# Reading a minibinder interface, swap by swap

The target is a glyoxalase-like domain-containing protein from Alcanivorax hongdengensis.

Target sequence: MTMTDPAPGAVIFASDPARLASFYADLLTLTTVYREADKVVLSGEGLAITVLALPPSVAQNLTFASPPRRRDRLPMKLILPVASLALARERAPLLGGGMDPASSEWQAGNFRACDGFDPEGNVVQFREPLGKMP

The site combines strand residues such as Val11 and Phe13, a helical patch at Ser57, Val58 and Asn61, and loops that include Phe64 and the stretch from Arg69 to Met76. The binder is a helical miniprotein of 74 residues.

Starting design: GLSLLEQVLEYVSRKEFENPKIRSLAIELLRFQFKQGAYSEDGKLNFGPASDKKYTAEEIAEFAIDFLEENVPN

Every structure and binding effect here is a model's prediction, presumably a reasonable guess, but never a measurement. Each trial edits the running best and is compared with it. In the trials, residues belong to the binder unless labelled as the target's.

## Trial 1: Phe47 to Leu

Loop residue Phe47, which packs against target Val11 and Phe13, becomes Leu. Predicted affinity increases, making this the running best. Leu keeps both contacts and adds a backbone-to-backbone hydrogen bond with target Val11. The smaller side chain may let the loop settle closer to the strand.

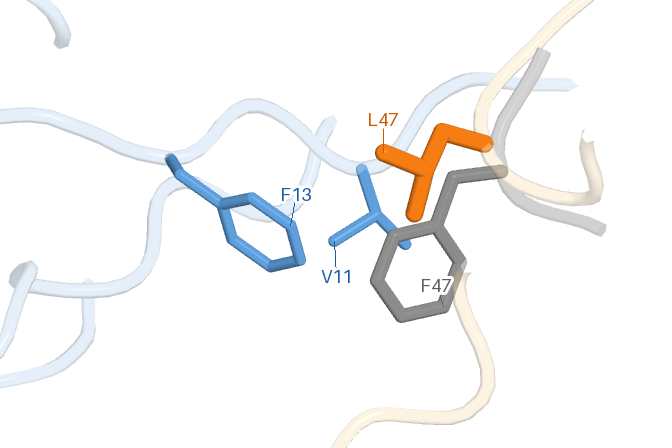
Phe47 to Leu beside target Val11 and Phe13, with the old side chain gray, the new one orange and target residues blue. In every panel, a dashed line is a polar contact in that particular model; the description keeps to bonds found in a majority of the models.

## Trial 2: Phe32 to Tyr, Leu47 to Ile

Phe32, in helix 2, lies against target Phe13, Leu54 and Pro55, while Leu47 holds the target's strand. Swapping them to Tyr and Ile is predicted to weaken binding greatly.

Tyr32 hydrogen-bonds to the backbone of target Ala53 but leaves target Leu54. Ile47 still packs, without the backbone bond. Either the added hydroxyl or Ile's branching near the backbone could disturb the fit.

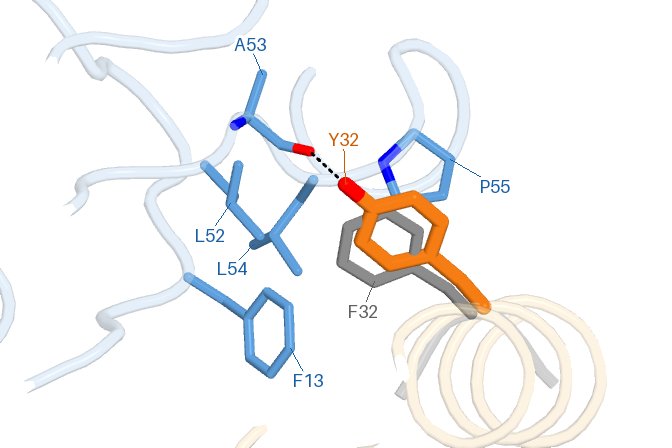
Phe32 to Tyr, with target Phe13, Ala53, Leu54 and Pro55.

## Trial 3: Phe32 to Ile, Leu47 to Asn

The same two residues, which share target Phe13, become Ile and Asn. This design is predicted to bind far worse, and the model cannot place it reliably. Removing a ring and turning a greasy side chain polar plausibly undermines the hydrophobic patch.

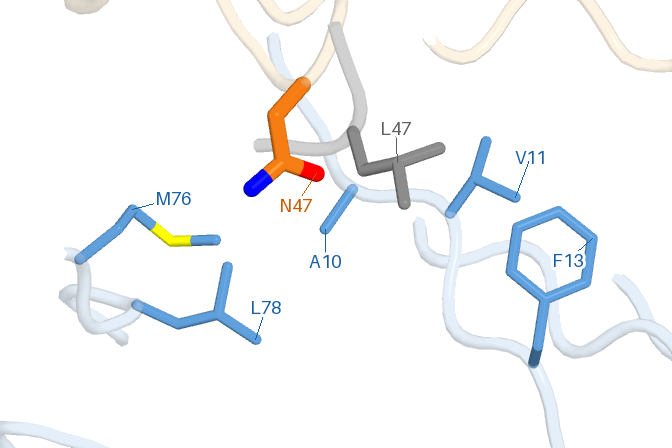
Leu47 to Asn near target Val11, Phe13 and Met76.

## Trial 4: Phe32 to Ile, Leu47 to Phe, Val72 to Ala

Phe32 and Leu47, both on target Phe13, become Ile and Phe, and Val72, a loop residue touching target Asn61, becomes Ala. Predicted affinity decreases sharply, with no trustworthy pose. Returning to Phe47 undoes an earlier gain, and the other swaps remove packing surface, so all three may contribute.

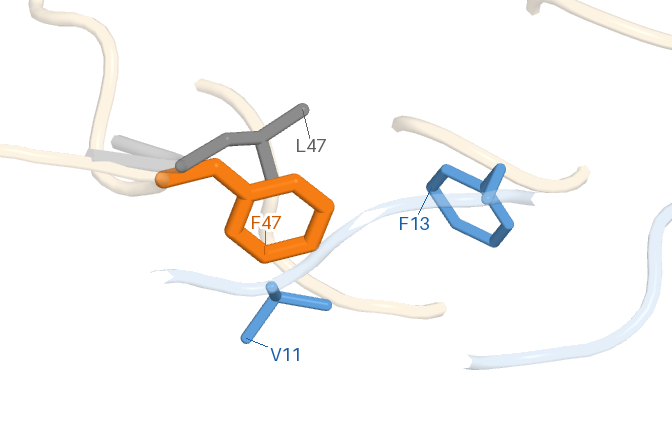
Leu47 to Phe beside target Val11 and Phe13.

## Trial 5: Glu28 to Phe

Glu28, in helix 2, hydrogen-bonds to target Ser57 and packs against target Pro55 and Val58. Phe here is predicted to be strongly deleterious.

The ring rests only on target Ser57, and a new salt bridge from Glu70 to target Arg73 does not compensate. In this design, the lost hydrogen bond and packing may be the cost.

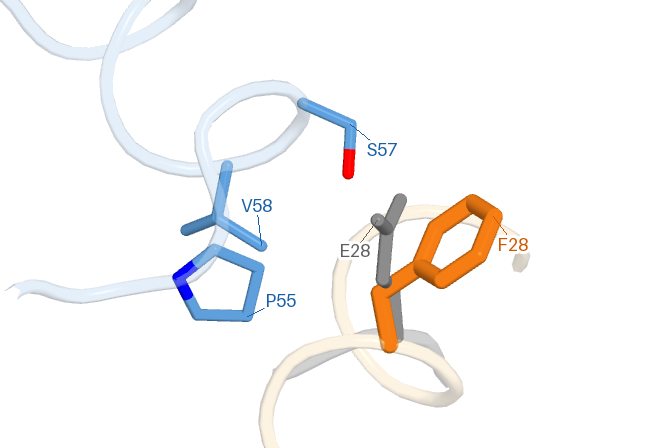
Glu28 to Phe, with target Pro55, Ser57 and Val58.

## Trial 6: Tyr55 to Met, Phe67 to Thr

Loop residue Tyr55 sits on target Pro75, and Phe67, in helix 3, meets target Leu62, Phe64 and Arg71. With Met and Thr in their places, the design underperforms badly in silico.

Met55 shifts to target Met76, while Thr67 makes only a hydrogen bond to target Arg71. Giving up nonpolar packing in both places is a likely explanation.

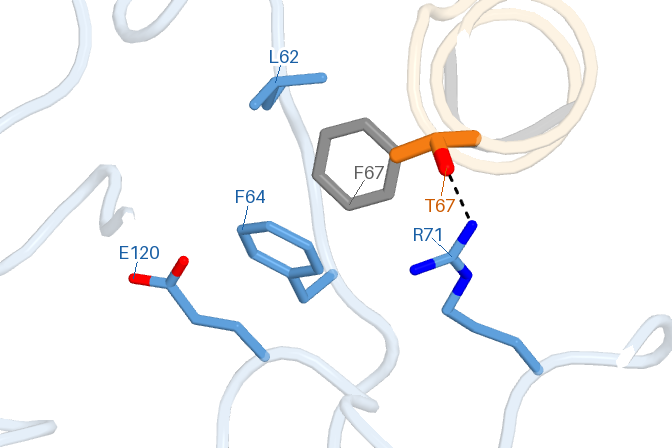
Phe67 to Thr, with target Leu62, Phe64 and Arg71.

## Trial 7: Gln36 to Tyr, Asp66 to Lys

Gln36, in helix 2, touches target Phe13 and Leu52, and Asp66, in helix 3, forms a salt bridge with target Arg73. The swaps to Tyr and Lys are predicted to weaken binding substantially.

Tyr36 keeps only target Phe13, and Lys66 touches the arginine without the bridge. Leu47 also loses its hold on the target's strand, so the bulky Tyr may be crowding that corner.

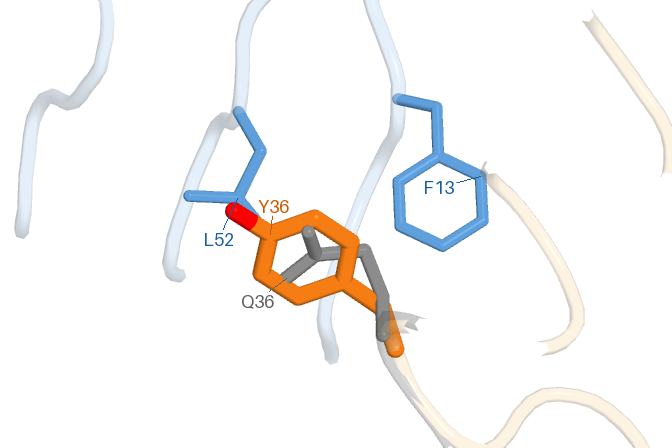
Gln36 to Tyr beside target Phe13 and Leu52.

## Trial 8: Pro49 to Met, Asp66 to Lys

Loop residue Pro49, which only grazes target Gly9, becomes Met, and Asp66, the partner of target Arg73, again becomes Lys. The pair is predicted to be roughly neutral, and the running best stands.

Met49 remains peripheral, and Lys66 again lacks the salt bridge. That bridge therefore seems dispensable, which casts suspicion on Tyr36 in trial 7.

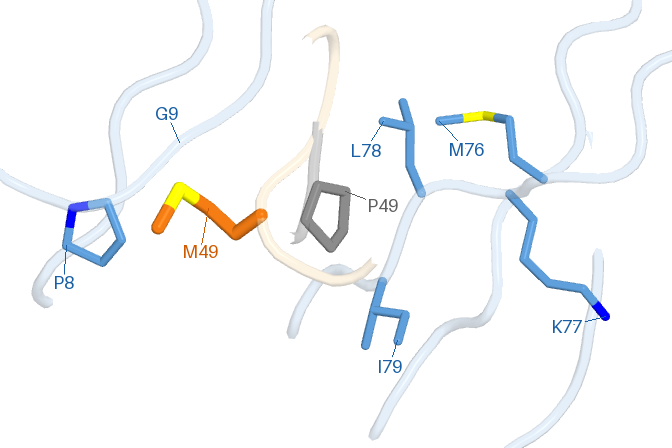
Pro49 to Met near target Gly9 and Met76.

## Trial 9: Pro73 to His

Pro73, in the binder's tail, rests on target Thr63 and is swapped to His. Predicted affinity decreases. His keeps the contact and even adds a hydrogen bond, so the contacts don't explain the drop. Proline's rigidity may help position the tail.

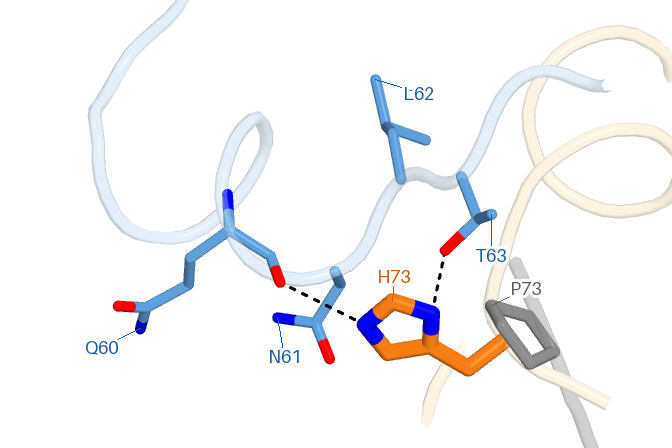
Pro73 to His beside target Asn61 and Thr63.

## Trial 10: Leu25 to Ile, Leu68 to Pro, Asn71 to Tyr

Leu25, in helix 2, packs against target Val58 and Asn61. In helix 3, Leu68 brushes target Val58 and Leu62, while Asn71 touches target Phe64 and shares a backbone hydrogen bond with target Thr63. Together, Ile, Pro and Tyr are predicted to bind far worse.

No dependable pose emerges. Proline tends to break helices, making it a suspect, though an unproven one.

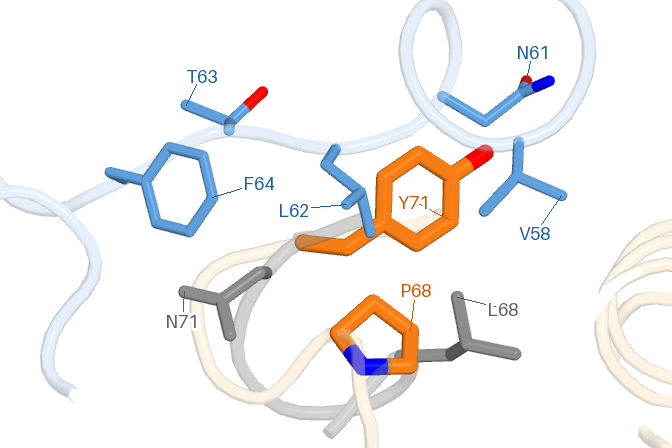
Asn71 to Tyr and Leu68 to Pro, with target Val58, Leu62, Thr63 and Phe64.

## Trial 11: Lys21 to Met, Asn71 to Trp

Lys21, in helix 2, hydrogen-bonds to target Asn61, and Asn71 sits against target Thr63 and Phe64. The swaps to Met and Trp are predicted to be deleterious.

Met21 loses its bond. Trp71 keeps the backbone bond and spreads over target Leu62, Phe64, Pro68, Arg69 and Arg71, but Phe67 loses target Phe64. The big ring may gain its contacts at a neighbor's expense.

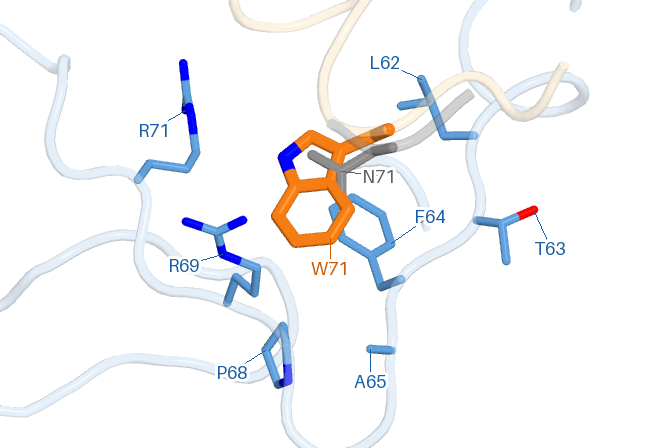
Asn71 to Trp among target Leu62, Thr63, Phe64, Pro68, Arg69 and Arg71.

## Trial 12: Lys44 to Arg, Phe63 to Ala, Phe67 to Leu

Loop residue Lys44 has no lasting target contact. In helix 3, Phe63 covers target Arg73, Leu74 and Pro75, and Phe67 meets target Leu62, Phe64 and Arg71. With Arg, Ala and Leu, the design outperforms the running best in silico and replaces it.

Arg44 stays uninvolved, Ala63 hardly reaches the target, Leu67 keeps target Phe64 and Arg71, and Asp66 loses its salt bridge. The thinner contacts don't explain the gain, though less bulk might let helix 3 seat more comfortably.

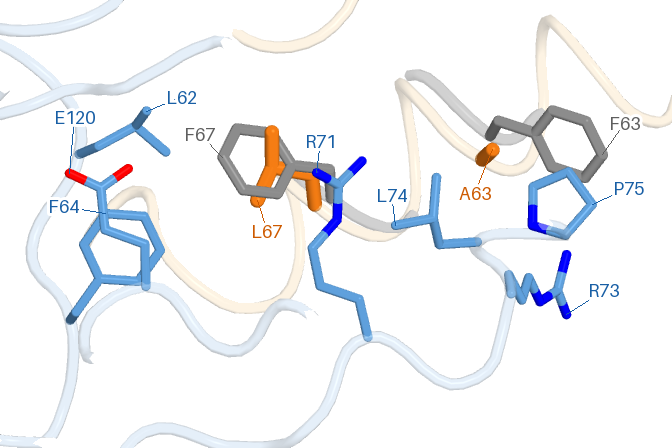
Phe67 to Leu and Phe63 to Ala, with target Phe64, Arg71, Arg73, Leu74 and Pro75.

## Trial 13: Leu67 to Glu, Pro73 to Ser

Leu67, on target Phe64 and Arg71, becomes Glu, and Pro73, on target Thr63, becomes Ser. Predicted affinity decreases steeply, and the binder's placement becomes uncertain. A charge in a nonpolar contact and a floppier tail could each be responsible.

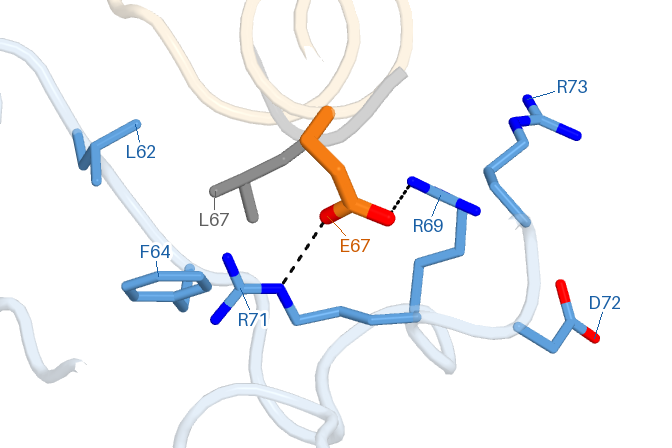
Leu67 to Glu near target Leu62, Phe64 and Arg71.

## Trial 14: Lys21 to Asn, Gly37 to Ala

Lys21 now only skims target Asn61, and loop residue Gly37 has no regular partner. Swapping them to Asn and Ala is predicted to weaken binding.

Neither new residue engages the target. Asp66 regains its salt bridge, while Gln36 loses target Leu52. Asn may be too short, or Ala may strain a turn that suits glycine.

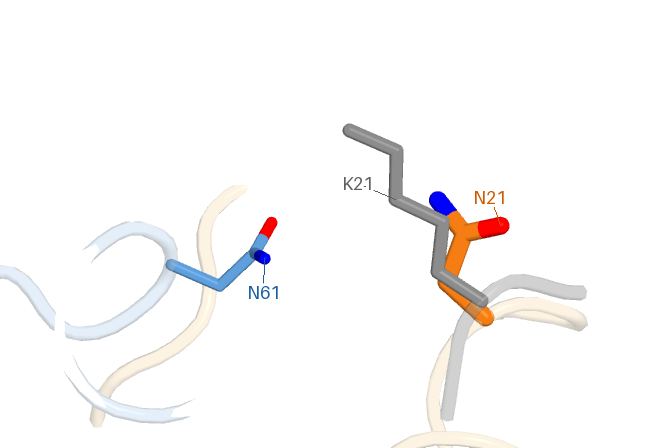
Lys21 to Asn near target Asn61.

## Trial 15: Glu28 to Phe, Ala63 to Phe

Glu28 bonds to target Ser57 and packs against target Val58, while Ala63 makes only glancing contact with target Arg71 and Arg73. Both become Phe. The design is predicted to bind better and becomes the running best.

Phe63 again covers target Arg73, Leu74 and Pro75. Leu45 gains target Pro75 and the Asp66 salt bridge returns, though Leu25 loses target Val58 and Gln36 loses target Leu52. Phe28 hardly touches the target and fared poorly alone in trial 5, so Phe63 is the likelier contributor, although neither is isolated here.

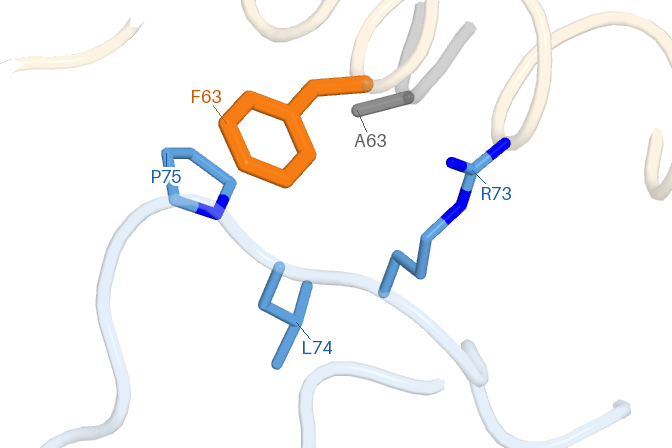
Ala63 to Phe against target Arg73, Leu74 and Pro75.

## Trial 16: Asn71 to Leu

Asn71, backbone-bonded to target Thr63 and touching target Phe64, becomes Leu. The swap is predicted to be strongly deleterious.

Leu keeps those contacts and adds target Leu62 and Arg71. Elsewhere, contacts reshuffle, with Tyr55 leaving target Pro75 and Phe63 leaving target Arg73. As with Trp, extra packing here may pull other parts out of position.

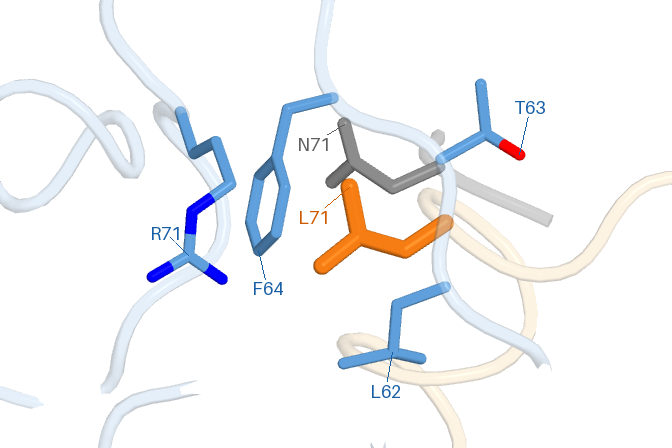
Asn71 to Leu, with target Leu62, Thr63, Phe64 and Arg71.

## Trial 17: Leu67 to Phe

Leu67, against target Phe64 and Arg71, returns to Phe. The design is predicted to bind much worse, even though the ring adds target Leu62. This isolates a preference for Leu in this design, perhaps because it fits the space better, and suggests that it helped in trial 12.

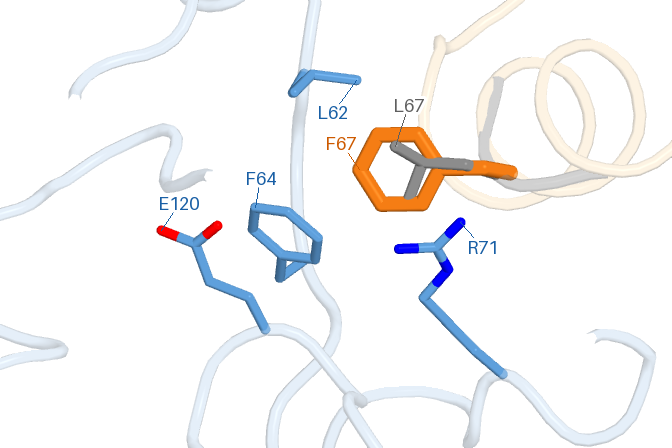
Leu67 to Phe, with target Leu62, Phe64 and Arg71.

## Trial 18: Tyr55 to His, Leu67 to Asn, Leu68 to Ile

Tyr55 packs on target Pro75 and hydrogen-bonds to its backbone, Leu67 meets target Phe64 and Arg71, and Leu68 lightly touches target Val58 and Leu62. With His, Asn and Ile, predicted affinity decreases greatly.

The model finds no convincing arrangement. A polar residue at 67 again accompanies a large drop, but the other swaps may share the blame.

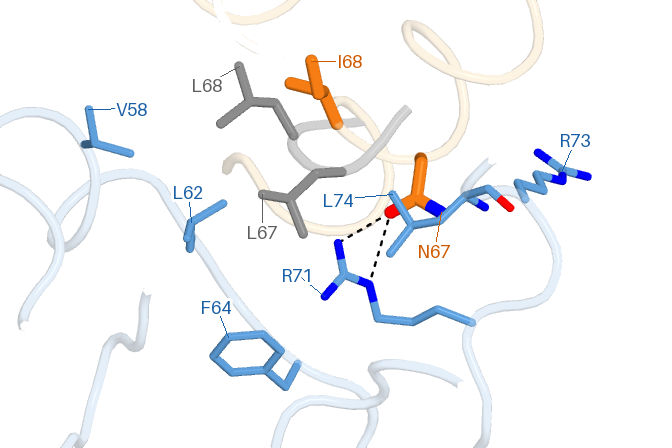
Leu67 to Asn and Leu68 to Ile, with target Val58, Leu62, Phe64 and Arg71.

## What this target wants

The overall best comes from trial 15. It carries Glu28 to Phe, Lys44 to Arg, Phe47 to Leu and Phe67 to Leu, and is predicted to bind far better than the start, with a confidently modelled interface.

Final design: GLSLLEQVLEYVSRKEFENPKIRSLAIFLLRFQFKQGAYSEDGRLNLGPASDKKYTAEEIAEFAIDLLEENVPN

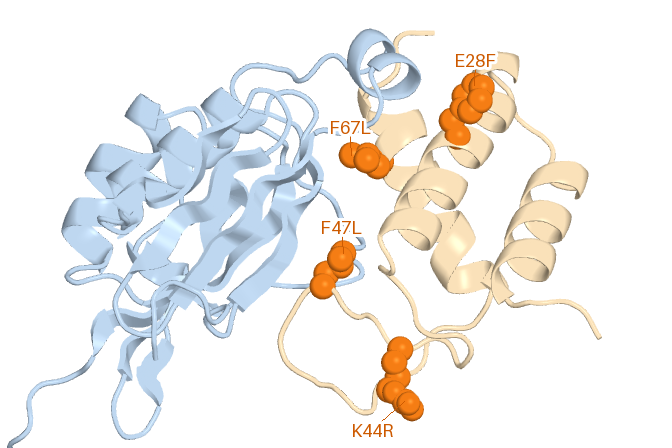
The final complex, with the target pale blue, the binder pale orange and side chains that differ from the start as orange spheres.

The predictions favor nonpolar side chains of the right size. Around target Val11 and Phe13, that means binder Leu47, with its backbone hydrogen bond, alongside Phe32. Binder Phe63 and Tyr55 cover the target's loop around Pro75, and binder Leu67 suits target Phe64 and Arg71. Near target Thr63, the predictions favor keeping the binder's small, polar Asn71 and rigid Pro73. Support is firmest at binder positions 47, 67, 71 and 73, where single swaps were tested. Phe28 and Arg44 may simply be passengers, and the Asp66 salt bridge looks optional.

The predictions argue against Phe at binder positions 47 and 67 and large hydrophobic residues at 71. More tentatively, they disfavor polar residues at 47 and 67, Tyr at 36 and proline within helix 3. On this surface, extra contacts alone are a poor guide to predicted affinity.